The target is a Bdr family repetitive protein from Borreliella, possibly just one domain of it. The site is an extended, mostly helical surface where hydrophobic side chains lie among charged ones.

Target sequence: MKNIMENMITNIAQDRIYKELLKLGMEQSIALDLSRIYCENKLIFEDLDKLKKQFNLRFDNLIYKIDCLEDKLNDKIDSMEYCDS

Starting binder: SESQEILEEVSIVVHAKALIVMEDAVDAIDEAISGPITKKVRKKLRKSKKDLKRYIRLVKEIIKHIENPELKKTSKLVLKKMKILLRLAKKLLN

Structure prediction before any mutation:
Amino acid sequence: MKNIMENMITNIAQDRIYKELLKLGMEQSIALDLSRIYCENKLIFEDLDKLKKQFNLRFDNLIYKIDCLEDKLNDKIDSMEYCDS
Amino acid sequence: SESQEILEEVSIVVHAKALIVMEDAVDAIDEAISGPITKKVRKKLRKSKKDLKRYIRLVKEIIKHIENPELKKTSKLVLKKMKILLRLAKKLLN
Repeated sequence: MKNIMENMITNIAQDRIYKELLKLGMEQSIALDLSRIYCENKLIFEDLDKLKKQFNLRFDNLIYKIDCLEDKLNDKIDSMEYCDS
Repeated sequence: SESQEILEEVSIVVHAKALIVMEDAVDAIDEAISGPITKKVRKKLRKSKKDLKRYIRLVKEIIKHIENPELKKTSKLVLKKMKILLRLAKKLLN
């Protein structure tokens, strides 16, 4: 019972959000996708700052690993070029 | 305006979803650089490439229309990181 009423309210809210995004001049397929994402996920994130901090750490660690691998590869290439004569 | 307030709320949710997509991409890329690129790892990279392309398109459109300067700045930072991750995923798949 409540799920049916909640679904009706969600669909009305989604359509309203979609129409407001269109008023901004947003492309129709994107406005539709954004309205769906918002309505499906508006109650999920309680700690966006925690998610941001966690991601930034992992992103920085990944970039560091890649930079280290590039340095090792460049050292190998430089050693091979140095030995040419 | 009401349209701008709605776009702000949408943008915050999209940023959270984009963070999840980017974390999954970091995991897939980290697996690919830390060991052999198996069929399973290639599948994860292809999924991340698809998801990154979708969210890049969504965030670009947000940047075009959003007036709030703090959210616009955040959107540009998210976009930059997604583009880096997409480039890395593409290199690893080639």

The binder has three helices. The first runs along the target from Arg16 to Leu69, the second lies against target residues Leu24 to Ile37, and the third meets target Phe55, Phe59 and Ile66.

All structures and binding effects here come from computation, not experiment. Each design mutates the template, the best binder so far, and replaces it only by outperforming it.

What do I12L and E23N do in the first helix? The design roughly matches the template in silico. Residue 12 only grazes target Leu48 either way. Asn23 stays on target Phe55 and trades the salt bridge to target Arg58 for a hydrogen bond, so that charge pair seems dispensable.

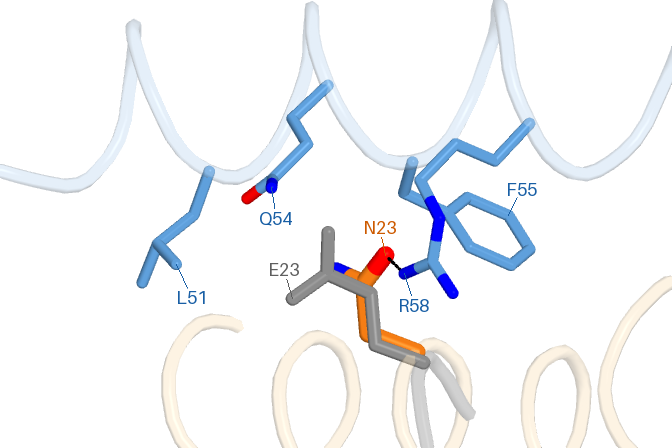
E23N beside target Phe55 and Arg58, with the old side chain gray, the new one orange and target residues blue. Throughout, dashed lines are the polar contacts of just the one model drawn; the discussion ignores those that don't recur across predictions.

What happens when L7E and R57E add two acids? In silico, little changes. Glu7 keeps target Leu24 but loses Leu21, and Glu57 gives up target Ile30. Neither lost contact appears essential.

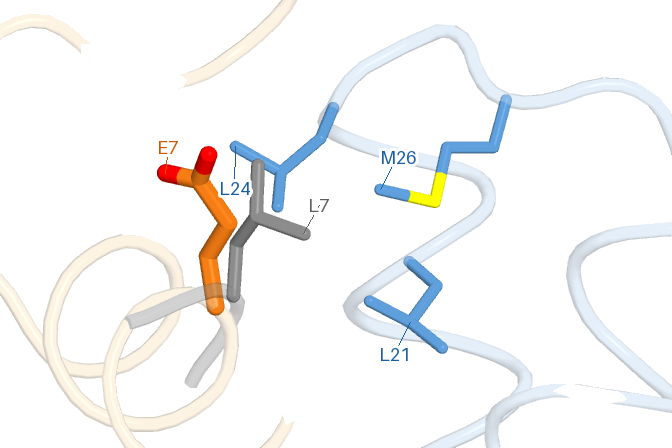
L7E with target Leu21, Leu24 and Met26.

How do S3E, I12E, E23I and E61K fare together? They finish about level with the template. Glu3 replaces hydrogen bonds to target Glu20 with like-charge proximity, Glu12 makes no lasting contact, and Ile23 exchanges target Arg58 for Leu51. Lys61 forms a salt bridge with target Glu27, so gains and losses may cancel.

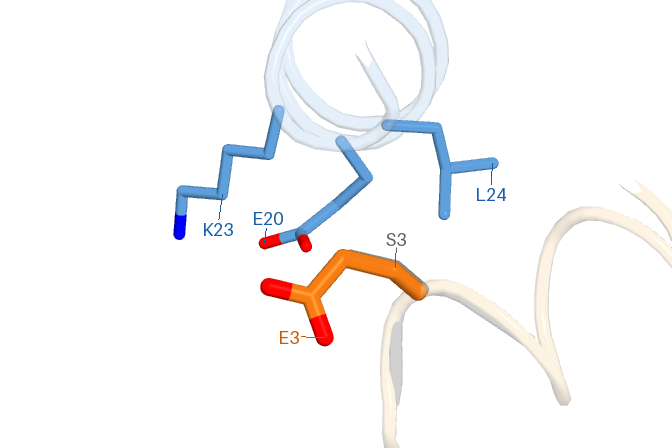
S3E with target Glu20, Lys23 and Leu24.

Do V13K and H65L move the prediction? Hardly at all. Valine's broad contact with target Ile37, Tyr38, Asn41 and Lys42 narrows to Tyr38, whose backbone accepts a hydrogen bond from Lys13. Leu65 cannot make histidine's bond to the target's Leu24 backbone, but still covers Leu24 and Met26.

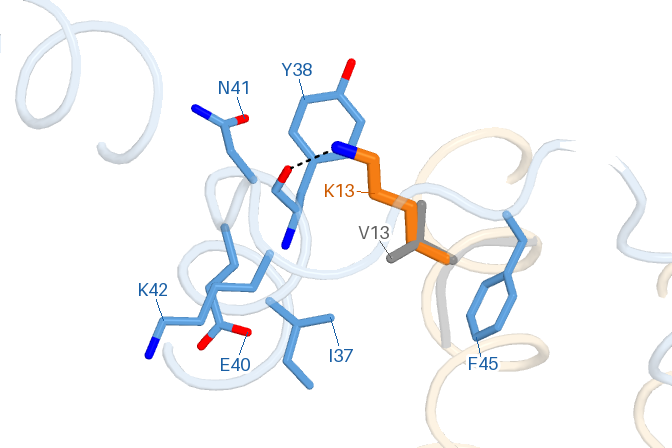
V13K with target Ile37, Tyr38, Asn41 and Lys42.

What about E2G and Q4L, at the binder's N-terminus? The result is a near tie. Gly2 sheds both a salt bridge with target Arg16 and an unfavorable approach to Glu20, while Leu4 settles onto target Leu24, which glutamine only brushed.

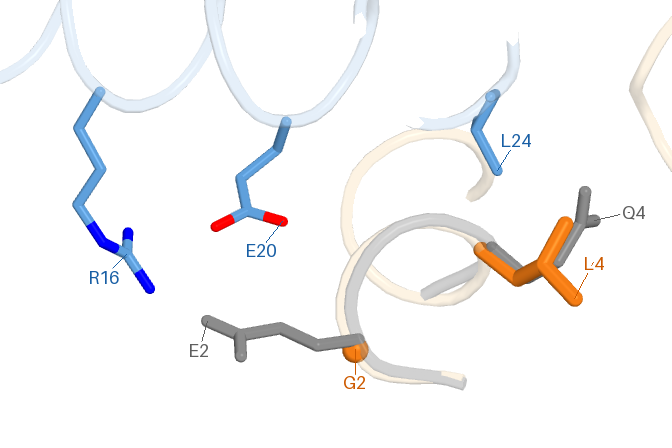
E2G and Q4L with target Arg16, Glu20 and Leu24.

Where do L7F, E23G, L85M and L88F leave the design? It performs much like the template. Phe7 additionally reaches target Met26, Phe88 adds target Ile63, and Met85 keeps leucine's partners. Gly23 loses target Phe55 and holds Arg58 only through its backbone. The extra hydrophobic contact brings no net gain in this company.

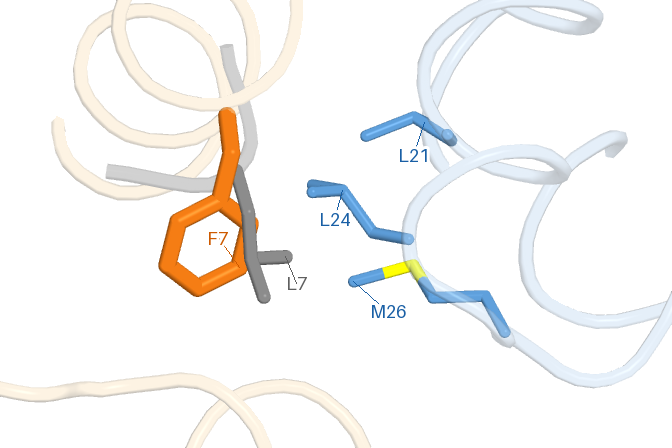
L7F with target Leu21, Leu24 and Met26.

And E23I paired with L58I? Their computed performance is essentially unchanged. Ile23 retains target Phe55 without the salt bridge. In the second helix, Ile58 lets go of target Ile30 and Asp33 but keeps Leu34, which may be the contact that counts.

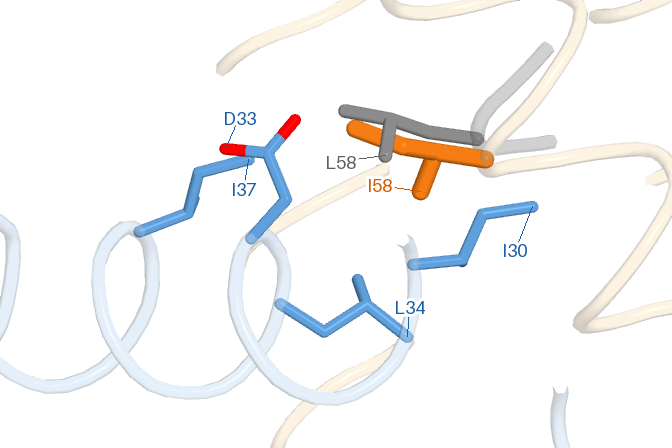
L58I with target Ile30, Asp33, Leu34 and Ile37.

What comes of I33T and E61R? The design is on a par with the template. Thr33 hydrogen-bonds to target Lys65 and touches Ile66 and Leu69. Arg61 leaves target Met26, keeps Ile30 and pairs with Glu27, a complementary charge that yields no evident advantage.

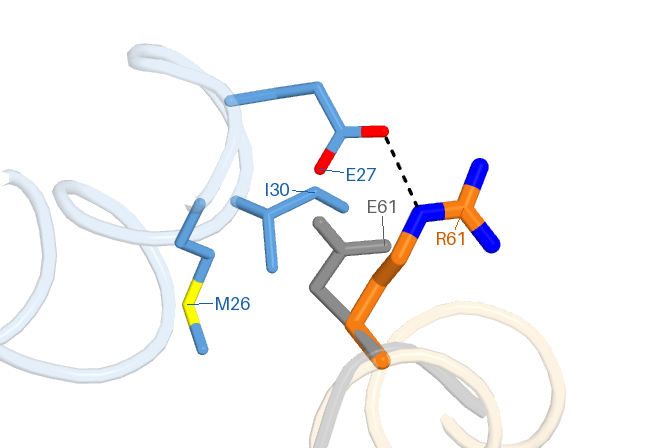
E61R with target Met26, Glu27 and Ile30.

How does the second helix take R54K and H65V? Neutrally, in silico. Lys54 loses arginine's salt bridge to target Asp33 and merely skims Ile37. Val65 drops the backbone hydrogen bond and target Gly25 but still touches Leu24 and Met26, suggesting that nonpolar cover suffices there.

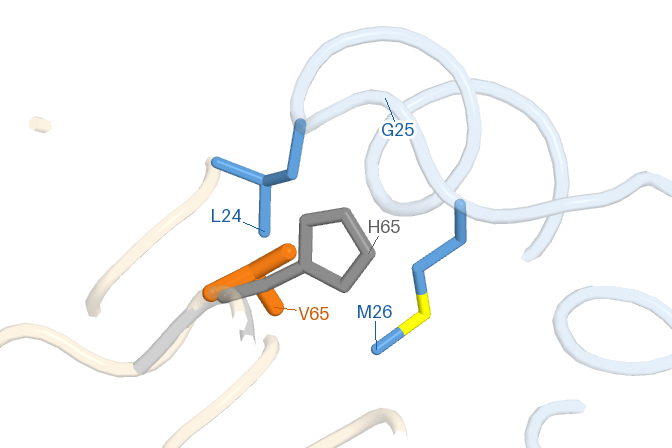
H65V with target Leu24, Gly25 and Met26.

What follows from L7Q and R54Y? This design outperforms the template in silico and takes its place. Gln7 keeps target Leu21 and Leu24 and adds Met26. In place of a salt bridge, Tyr54 hydrogen-bonds to target Asp33 and Arg36 while resting on Asp33 and Ile37. A ring with a hydroxyl plausibly suits that mixed patch, although neither mutation is tested alone.

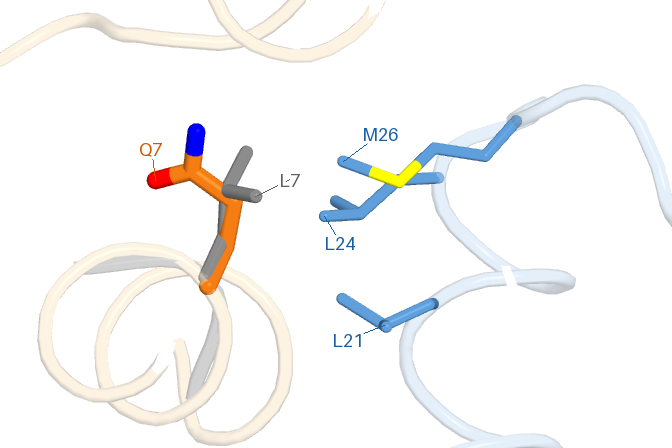
L7Q with target Leu21, Leu24 and Met26.

How do V10L and E61W compare with this template? They underperform it by a wide margin in silico. Leu10 adds target Leu21 to valine's Leu34 and Tyr38. Trp61 abandons target Ile30 and the Glu27 backbone for Leu21, Leu24 and Met26. Both larger side chains converge on target Leu21, and binder Gln7 loses it, so crowding is a possible cause.

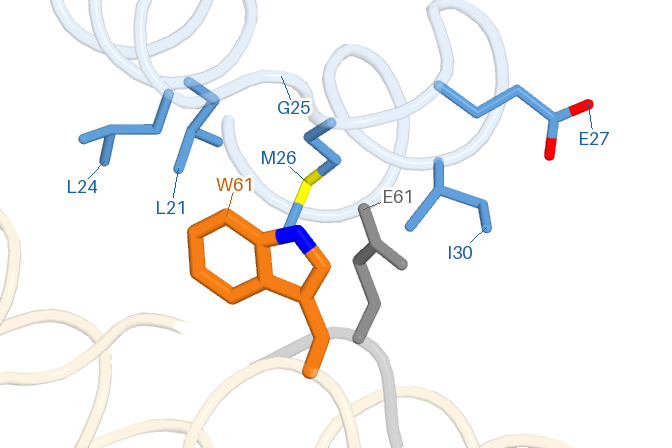
E61W with target Leu21, Leu24, Met26, Glu27 and Ile30.

What is the effect of I6V, Q7L, S34N and L88M? Together they outperform the template in silico, and all are carried forward. Val6 keeps target Ile17 and Glu20, the restored Leu7 covers target Leu21 and Leu24, and Asn34 loses serine's hydrogen bond to target Lys65. The pose shifts, with flexible Met88 lying on target Leu69, Glu70 and Leu73 instead of Ile66. The gain may reflect this overall reseating.

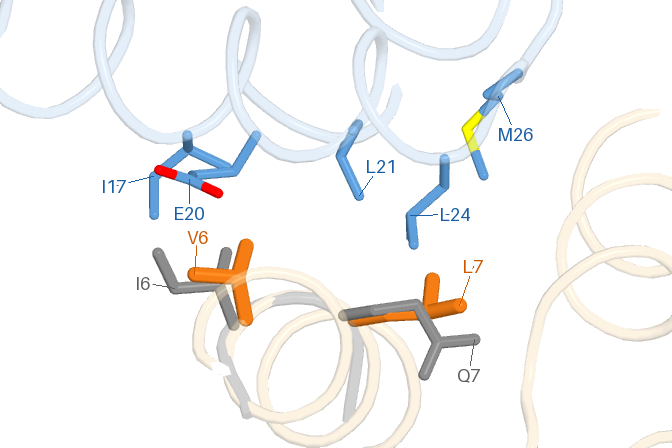
Q7L and I6V with target Ile17, Glu20, Leu21 and Leu24, the old binder laid onto the new pose.

What do L19F and E61N bring? The design underperforms in silico. Leu19 had sat among target Phe55, Arg58, Phe59 and Leu62, but the pose moves again and Phe19 lies on target Leu48, Leu51, Lys52 and Phe55. The ring may not fit leucine's seat. Shorter Asn61 also loses target Met26 and Glu27, so either mutation could be responsible.

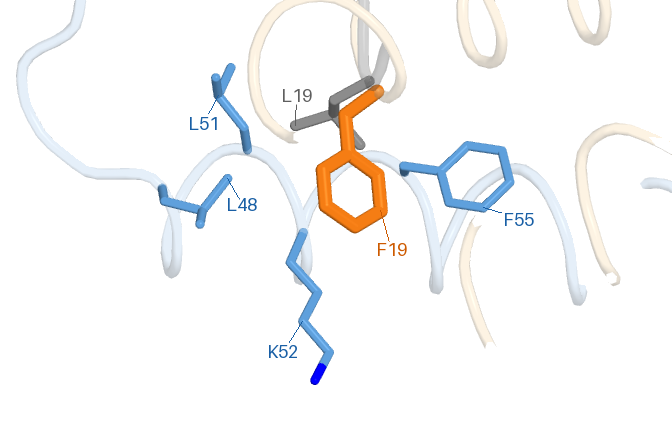
L19F with target Leu48, Leu51, Lys52 and Phe55, the old binder laid onto the new pose.

Do E9D and L58I make a difference? Not appreciably. Asp9 loses the hydrogen bond to target Tyr38 but still contacts Tyr38 and Leu48. Ile58 again releases target Ile30 while holding Leu34.

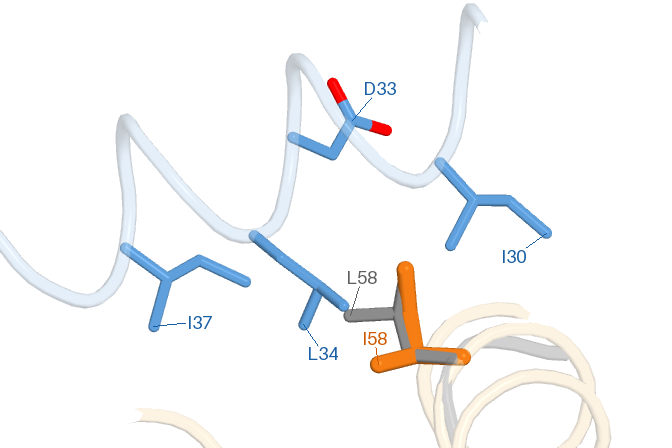
L58I with target Ile30, Asp33, Leu34 and Ile37.

How does the binder respond to V10F, V13A, K17S and V78I? It underperforms heavily in silico. Phe10 extends beyond target Leu34 and Tyr38 to Ile17, Leu21 and Ser35, and binder Leu7 loses target Leu21. Ala13 and Ser17 give up target Tyr38 and Asn41 respectively, while Ile78 keeps valine's partners. Both enlargements of Val10 accompany large drops, hinting at tight space, though the lost contacts could also matter.

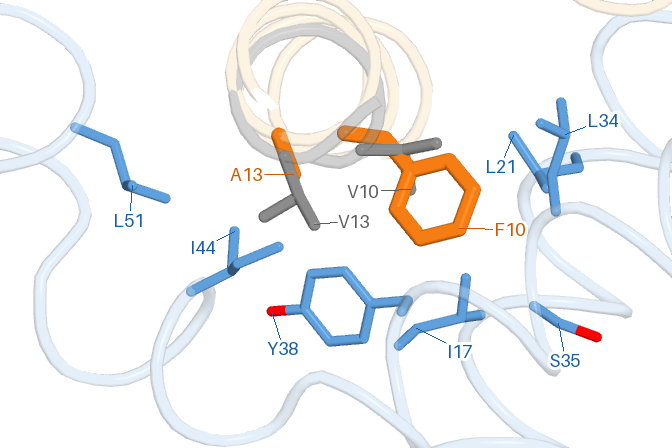
V10F and V13A with target Ile17, Leu21, Leu34 and Tyr38.

What results from E2K and V26A? The pair outperforms the template in silico and is adopted. Lys2 stays against target Glu20 without glutamate's like charge. Ala26 touches target Lys65 instead of Leu62 and Leu69. Binder Asp27 gains a salt bridge to target Lys65, and binder Ala16 and Lys17 reach target Phe45. Relieved repulsion or a closer-seated helix could explain the gain.

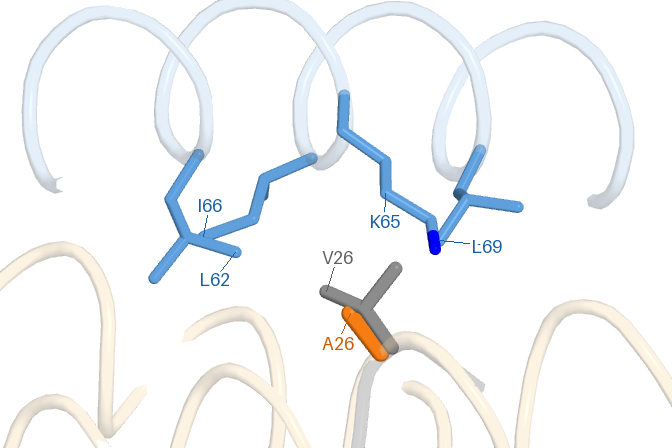
V26A with target Leu62, Lys65, Ile66 and Leu69.

What about E9I, R57L, L58N and H65W? In silico, this combination underperforms the template. Ile9 cannot hydrogen-bond to target Tyr38, Leu57 nearly leaves target Ile30, and Trp65 keeps histidine's neighbors without its backbone bond. Similar losses were tolerated earlier. Suspicion therefore falls on polar Asn58 against target Leu34, or on binder Tyr54 losing its hydrogen bond to target Asp33, but neither is isolated.

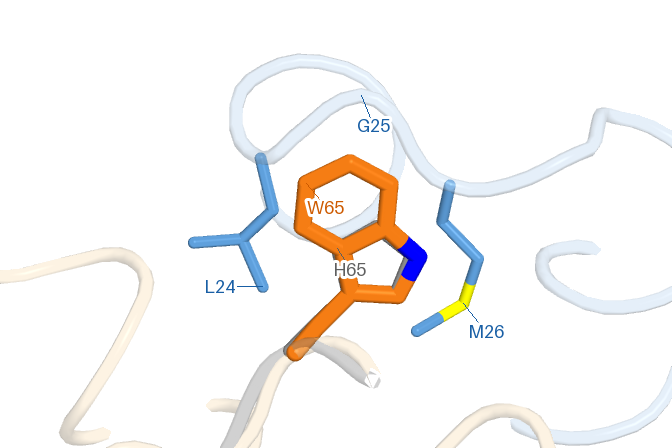
H65W with target Leu24, Gly25 and Met26.

The best design overall carries E2K, I6V, V26A, S34N, R54Y and L88M. It far outperforms the starting binder in silico, and its interface is predicted with confidence.

Final binder: SKSQEVLEEVSIVVHAKALIVMEDAADAIDEAINGPITKKVRKKLRKSKKDLKYYIRLVKEIIKHIENPELKKTSKLVLKKMKILLRMAKKLLN

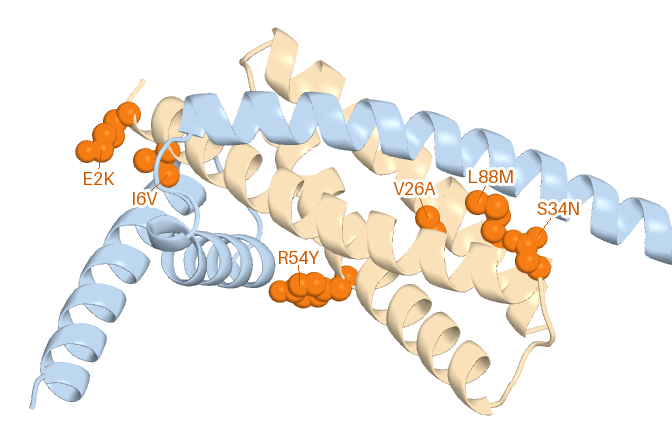
The final complex, with the target pale blue, the binder pale orange and side chains that differ from the start as orange spheres.

For this target, the predictions favor a long hydrophobic contact made by moderately sized side chains. On the first helix, that means Val10 against target Leu34 and Tyr38, and Leu19 among target Phe55, Phe59 and Leu62. On the second, it means leucine or isoleucine at 58 against target Leu34, and Tyr54 spanning target Asp33, Arg36 and Ile37. On the third, Val78 meets target Phe55 and Phe59, and Met88 reaches target Leu69 and Leu73.

Around these, the predictions favor lysine at binder position 2 near target Glu20, alanine at 26, and a long charged residue at 61 touching target Glu27 and Ile30. Binder positions 7, 23 and 65 accept varied chemistry, and swapping salt bridges seems to matter little. Since mutations always came in groups, the cautions are inferences: avoid extra bulk at binder positions 10 and 19, tryptophan or asparagine at 61, asparagine at 58, and shrinking 13 and 17 together.